# Designing a minibinder against the molybdopterin synthase sulfur carrier subunit

A binder at this site had to cover exposed aromatic and aliphatic side chains while accommodating the acids, bases and backbone polar groups around them. The target was the molybdopterin synthase sulfur carrier subunit from a Gammaproteobacteria bacterium, and the starting design was an 87-residue helical minibinder. All structures here were computed, and every statement about binding is a prediction from a modeled interface score, not a measurement.

Target sequence: MWVPRPGTMSPSKSVRLLYFAALAEALGMTAEEVPLPPGTDRVEDLLAWLRERGGPFASFTPERVQVTVNRQFAQASTPIAPGDEIALIPKRGT

Starting binder: SEIDRKMKELKALYKKIKEKNLTEEHKEFLEDIYDNAIEQKRFLMKRLKKAKSEEEYQKILEEIEEHIDVAIFLLKRLEKIIEEEEQ

Backbone model:
């Protein structure tokens, strides 16, 4: 098994996004490392930034997507920081 | 394999929680988390078959484990919430 060296995937300015199920299918990808944009301090800021990317990202709203931060359920106001793992999981119905 | 071990843990958690008296909201969360994890593993296994290098292969294996770990933690969290509400 290949294991990354310490520092190979440096979290100093980025977050790791995990896209689940229908989100991954629509995007054609399951994970990515992205630089955390300036002023992106909370989950709601990240979701807004993702929506600005357009296409399938346009539907990334709190009503349609459940977010976790470091494997804990998160709210719109939950803080985020470089190095965080953020999962985006589609919500079924209301 | 490590993936098989983690999937067994996930399935056991799913079954354990499913047998409780669940609110409709908790039942939806349970099914959503589990179904999303199964579908995600299936997608990543398809990508694993297309890996072009040992480096890519190992990276995809790590992604599978990451997604399963998220699901396991979420089900453990859900279980604790349900238990707290029962008191």
């Amino acid at each position: 098994m290949w294991v990354p060296r310490p520092g190979t995937m440096s979290p100093s300015k980025s977050v790791r996004l995990l896209y689940f199920a229908a989100l991954a299918e629509a995007l054609g990808m399951t994970a990515e490392e992205v630089p955390l944009p300036p002023g992106t301090d909370r989950v709601e800021d990240l979701l807004a930034w993702l929506r600005e990317r357009g296409g399938p990202f346009a539907s990334f709203t709190p009503e349609r997507v459940q977010v976790t931060v470091n494997r804990q359920f998160a709210q719109a106001s939950t803080p985020i920081a470089p190095g965080d793992e953020i999962a985006l999981i589609p919500k079924r119905g209301t | 394999s490590e993936i098989d071990r983690k999937m067994k843990e996930l399935k056991a958690l799913y079954k354990k929680i499913k047998e409780k008296n669940l609110t409709e909201e908790h039942k939806e969360f349970l099914e959503d988390i589990y179904d999303n994890a199964i579908e995600q593993k299936r997608f990543l296994m398809k990508r694993l078959k297309k890996a072009k290098s040992e480096e890519e292969y190992q990276k995809i294996l790590e992604e599978i484990e990451e997604h399963i770990d998220v699901a396991i933690f979420l089900l453990k969290r859900l279980e604790k919430i349900i238990e707290e509400e029962e008191q």

The binder met the target with helices 2 and 3. Each trial modified the best design so far, called the reference. Target residues are marked as such, and all others belong to the binder.

## Trial 1: Q58->E

Q58->E was predicted to be harmless, with no real gain. Neither the amide nor the acid at this helix 3 position made a lasting contact with the target, so the new charge had no evident partner. The reference was unchanged.

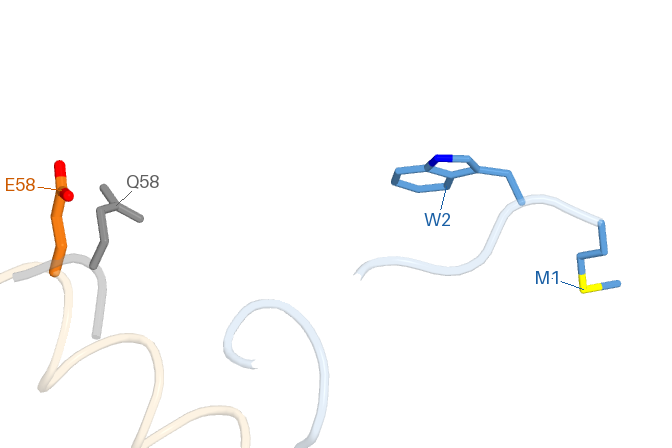
Q58->E near target M1 and W2, with the old side chain in gray, the new one in orange and target residues in blue. In every panel, a dashed line is a polar contact in that particular model; some don't hold up in repeat predictions, and the text doesn't count them.

## Trial 2: E55->D

E55->D ranked level with the reference and was not kept. The edit shortened a helix 3 acid that was not engaged with the target in either form.

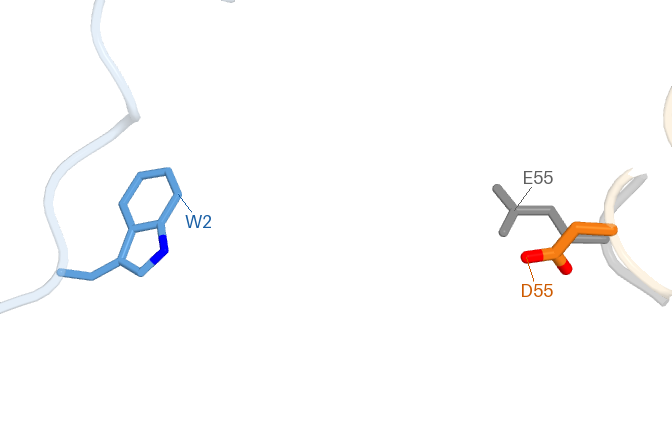
E55->D shown with target W2.

## Trial 3: F73->I/L74->E

F73->I/L74->E was predicted to destabilize the complex severely and was dropped. On helix 3, F73 had rested against target R71, and L74 against target T68 and F73. The variant could not be placed reliably, so its contacts were unknown. Burying an acid in place of leucine may have been costly, as may losing the ring, but the two effects were not separated.

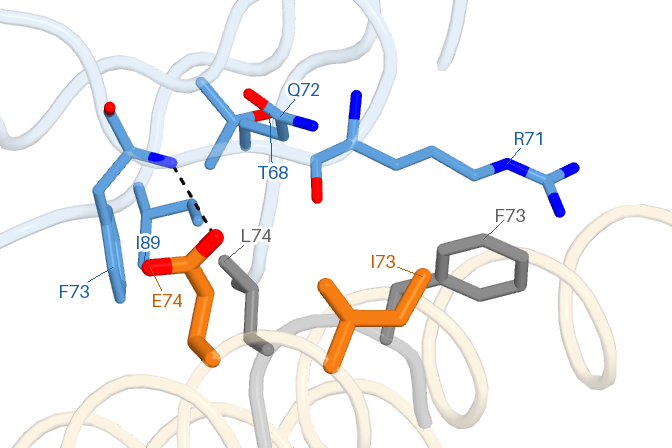
F73->I/L74->E amid target T68, R71, Q72, F73 and I89.

## Trial 4: R77->N

The calculation was indifferent to R77->N, and the reference stood. On helix 3, arginine had lain against target F73, whereas asparagine hydrogen-bonded to the backbone of target R71. One modest contact apparently substituted for another.

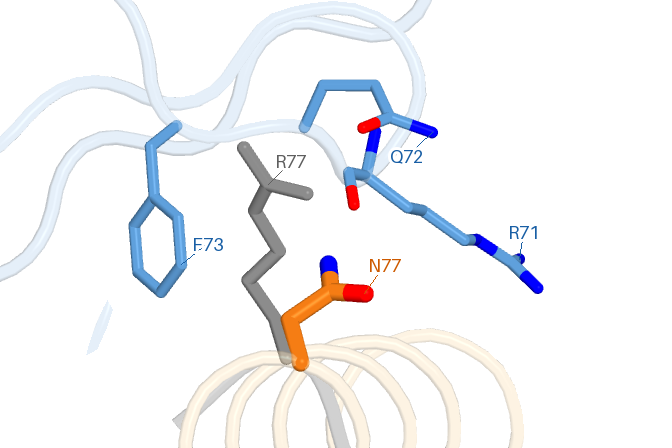
R77->N with target R71, Q72 and F73.

## Trial 5: R47->A

R47->A left the ranking about the same and was not adopted. Alanine gave up the hydrogen bond from helix 2 to target T30 and made no steady contact in return. That bond seemed dispensable, perhaps because E63 and H67 also engaged this threonine.

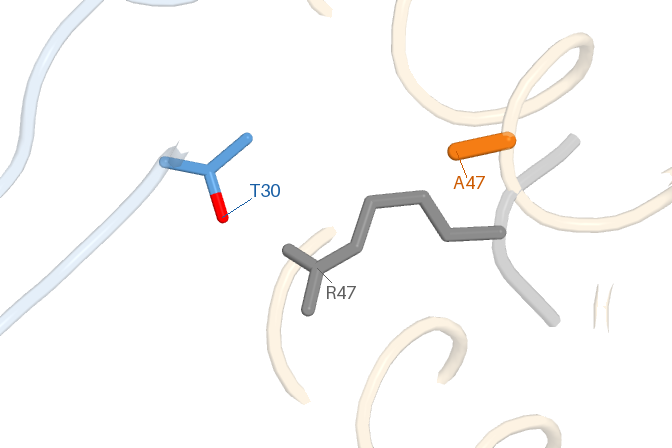
R47->A beside target T30.

## Trial 6: E66->Y

E66->Y was predicted to stabilize the complex and became the reference. The helix 3 glutamate had touched target R16 and L18 and formed a salt bridge with the arginine, but it also sat near the like charge of target E85. Tyrosine kept the contact with target L18 and hydrogen-bonded to target E85. Replacing a repulsion with a hydrogen bond, while offering the leucine a ring, probably outweighed the lost salt bridge.

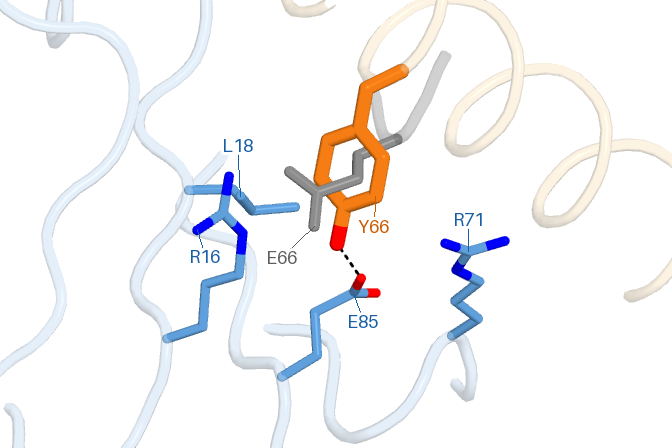
E66->Y among target R16, L18, R71 and E85.

## Trial 7: F73->W

F73->W ranked worse and was discarded. Tryptophan still lay against target R71 and even added a hydrogen bond to its backbone, so the contacts did not explain the decline. The larger ring may have fitted this part of helix 3 less comfortably.

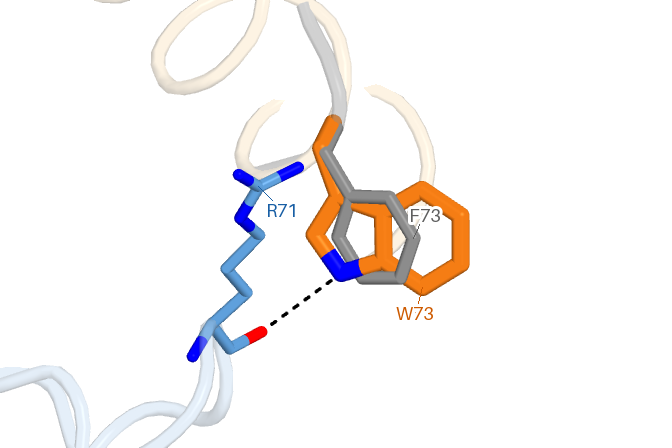
F73->W against target R71.

## Trial 8: E31->D/E63->R

The calculation strongly disfavored E31->D/E63->R, and neither edit was retained. E31 on helix 2 had only grazed target R92, while E63 on helix 3 had hydrogen-bonded to target T30. No dependable binding geometry emerged for the variant. The charge reversal and added length at position 63 were plausible causes, although a contribution from D31 could not be excluded.

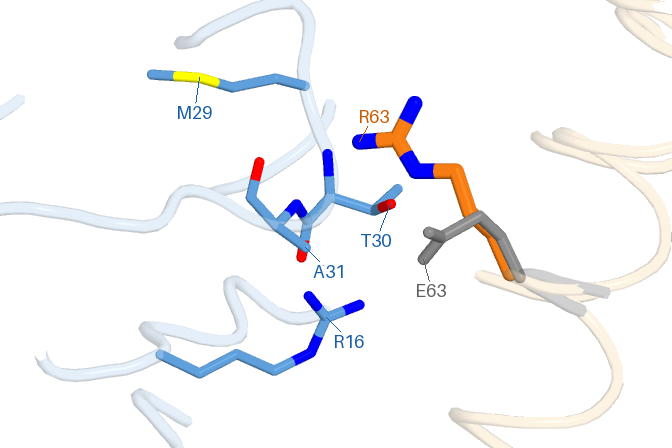
E63->R, with the variant laid onto the earlier design's pose, near target R16, M29, T30 and A31.

## Trial 9: L44->F

L44->F was neither superior nor inferior by the score, so leucine stayed. Both side chains reached from helix 2 to target T30, and the ring found no additional partner. Small contacts elsewhere came and went without a net effect.

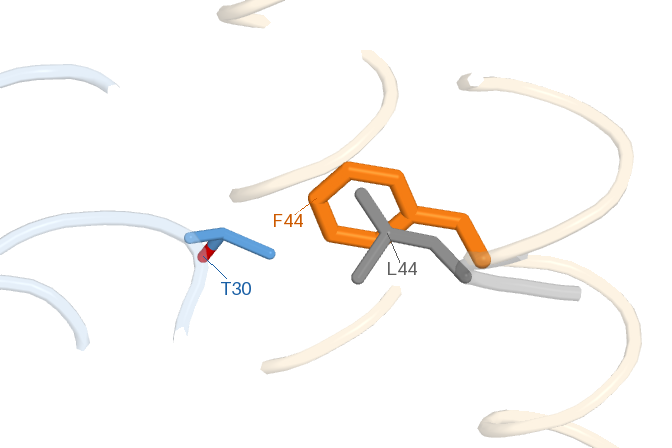
L44->F next to target T30.

## Trial 10: F29->R

F29->R was predicted to be helpful and was carried forward. Phenylalanine on helix 2 had leaned on target Q66 and F73. Arginine preserved the contact with the target ring and hydrogen-bonded to the glutamine. Its long chain and polar tip likely suited this mixed patch better than a purely nonpolar group.

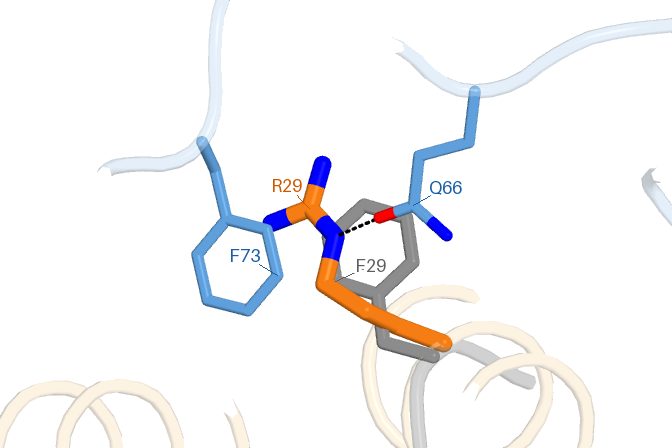
F29->R with target Q66 and F73.

## Trial 11: F43->W

F43->W was superior by the score and gave the next reference. From helix 2, phenylalanine had covered target A24, E25 and T30. Tryptophan covered all three and extended to target G28, while Q40 gained contact with target A21. Glycine has no side chain to obstruct a broad ring, so greater surface coverage was a reasonable explanation.

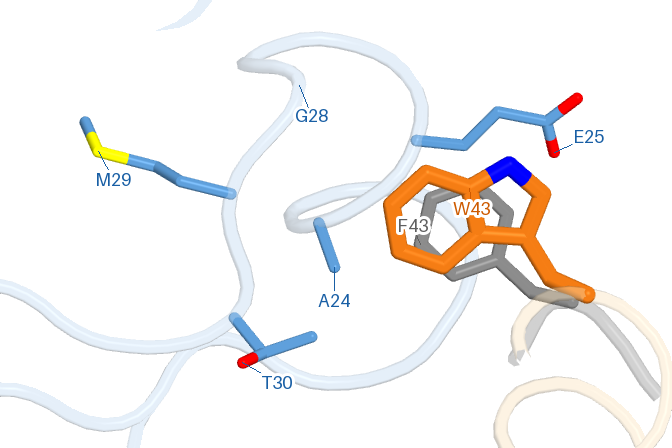
F43->W over target A24, E25, G28, M29 and T30.

## Trial 12: E63->Y

E63->Y ranked far worse and was rejected. Glutamate made only slight contact with target T30 in this reference, whereas tyrosine pressed against target V3, T30 and A31. However, H67 lost both its packing and its backbone hydrogen bond with target T30, and Y66 lost a hydrogen bond to target R71. The bulky ring seemed to gain contacts at the expense of its helix 3 neighbors, which would also fit the earlier result for the pair containing arginine here.

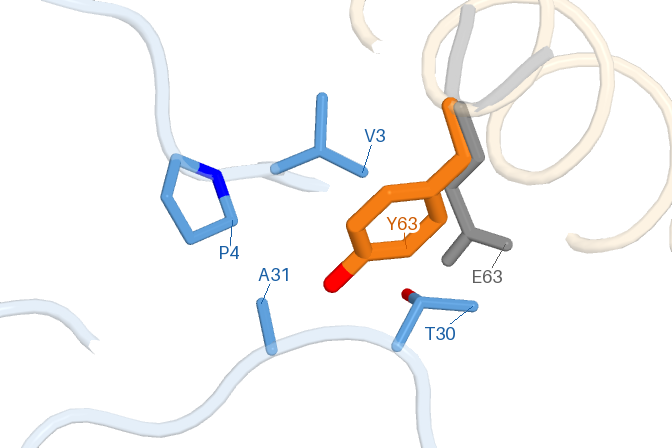
E63->Y near target V3, P4, T30 and A31.

## Trial 13: Q40->V

Q40->V was predicted to leave the stability of the complex essentially unchanged and was not kept. Glutamine on helix 2 had hydrogen-bonded to the backbone of target Y19 and A21 and touched target F20 and A21. Valine retained only the contact with target F20. Compensation may have come from elsewhere: H67 bonded to the target Y19 backbone, E63 bonded to target T30, and N36 packed against target F20.

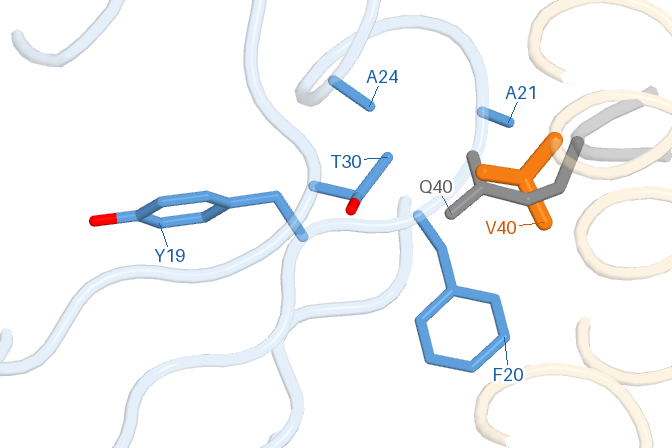
Q40->V with target Y19, F20, A21, A24 and T30.

## Trial 14: L78->F

L78->F was predicted to be very harmful, and leucine was retained. Both residues on helix 3 contacted target F73, so the ring added no new partner. Farther away, H67 lost its bond to the target T30 backbone and Q40 its packing against target A21. The extra bulk may have shifted the binder, though these changes hardly accounted for so large a drop.

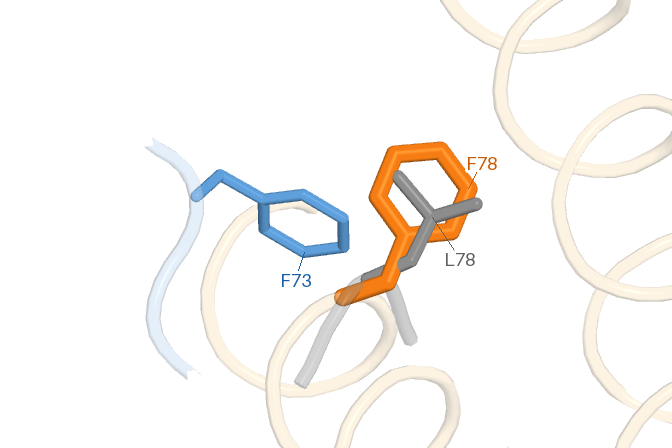
L78->F against target F73.

## Trial 15: I33->T/Q40->T

I33->T/Q40->T was favored by the calculation and became the reference. On helix 2, I33 had packed against target F73, while T33 only brushed target Q66 and F73. T40 kept the hydrogen bond to the target A21 backbone but gave up glutamine's other contacts. Elsewhere, N36 met target F20, E63 bonded to target T30 and Y66 packed against target E85, while R77 and I81 left target F73. Threonine resembles valine in size but can hydrogen-bond, which may have mattered at position 40. Neither edit was tested alone, so the gain belonged to the pair.

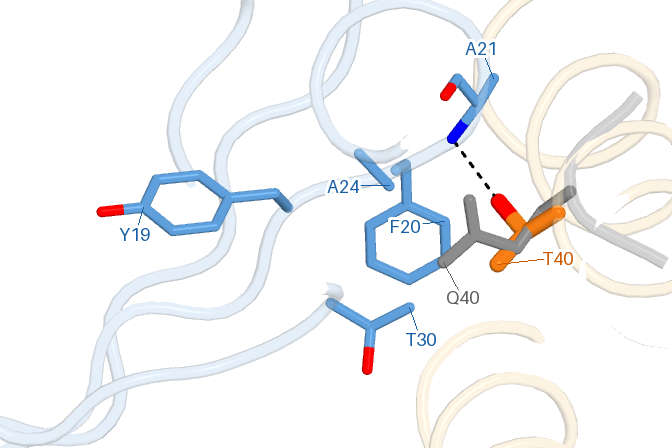
Q40->T with target Y19, F20, A21, A24 and T30.

## Trial 16: R77->E

R77->E ranked about the same as the reference and was not adopted. Arginine now touched and hydrogen-bonded to target Q72, and glutamate kept only the packing. Together with the asparagine result, this suggested that position 77 was tolerant of different polar residues and charges.

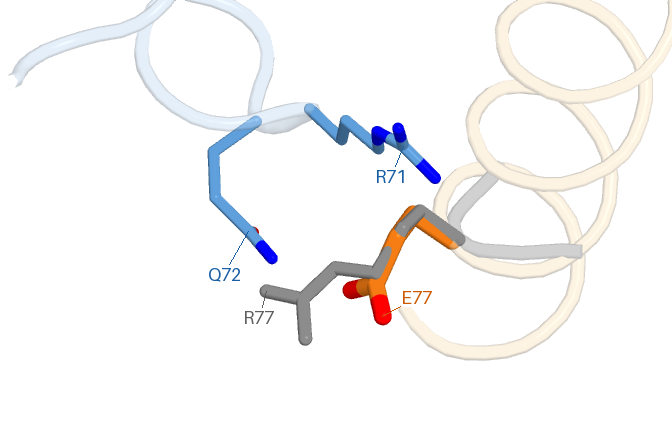
R77->E beside target R71 and Q72.

## The final design and the target's preferences

The best design came from trial 15 and carried F29->R/I33->T/Q40->T/F43->W/E66->Y. It ranked far better than the start, and its interface was modeled with confidence.

Final binder: SEIDRKMKELKALYKKIKEKNLTEEHKERLEDTYDNAIETKRWLMKRLKKAKSEEEYQKILEEIEYHIDVAIFLLKRLEKIIEEEEQ

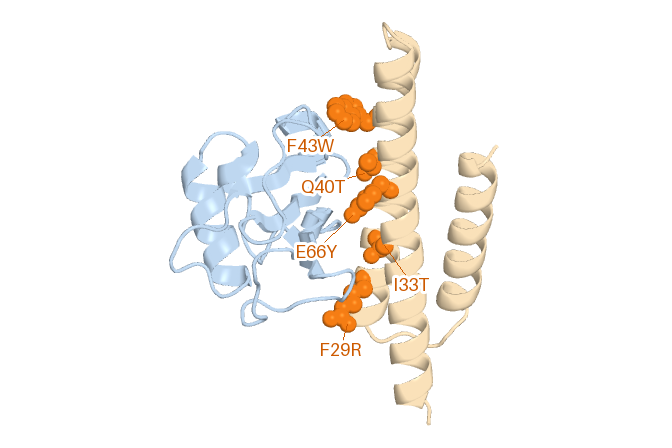
The whole final complex, with the target in pale blue, the binder in pale orange and side chains that differ from the start as orange spheres.

On helix 2, the predictions favored a broad aromatic at 43 over target A24, E25, G28 and T30, and arginine at 29 beside target F73, although its bond to target Q66 did not persist in the final model. They also favored threonines at 33 and 40 as a pair, with T40 bonding to the target A21 backbone. On helix 3, they favored tyrosine at 66, which touched target W2 and L18 and donated a hydrogen bond to target E85.

N36, H67 and V70 surrounded target F20, and D32 met target K91 and R92, but these four binder positions were never varied. Positions 44, 47, 55, 58 and 77 tolerated the substitutions tried without predicted benefit.

The predictions favored keeping E63 by target T30, F73 against target R71, and leucines at 74 and 78 against target F73. They argued against larger rings at 63, 73 and 78, and against the paired edits that put an acid at 74 or arginine at 63. New contacts at the edited residue were not enough on their own, and the rest of the interface needed checking each time.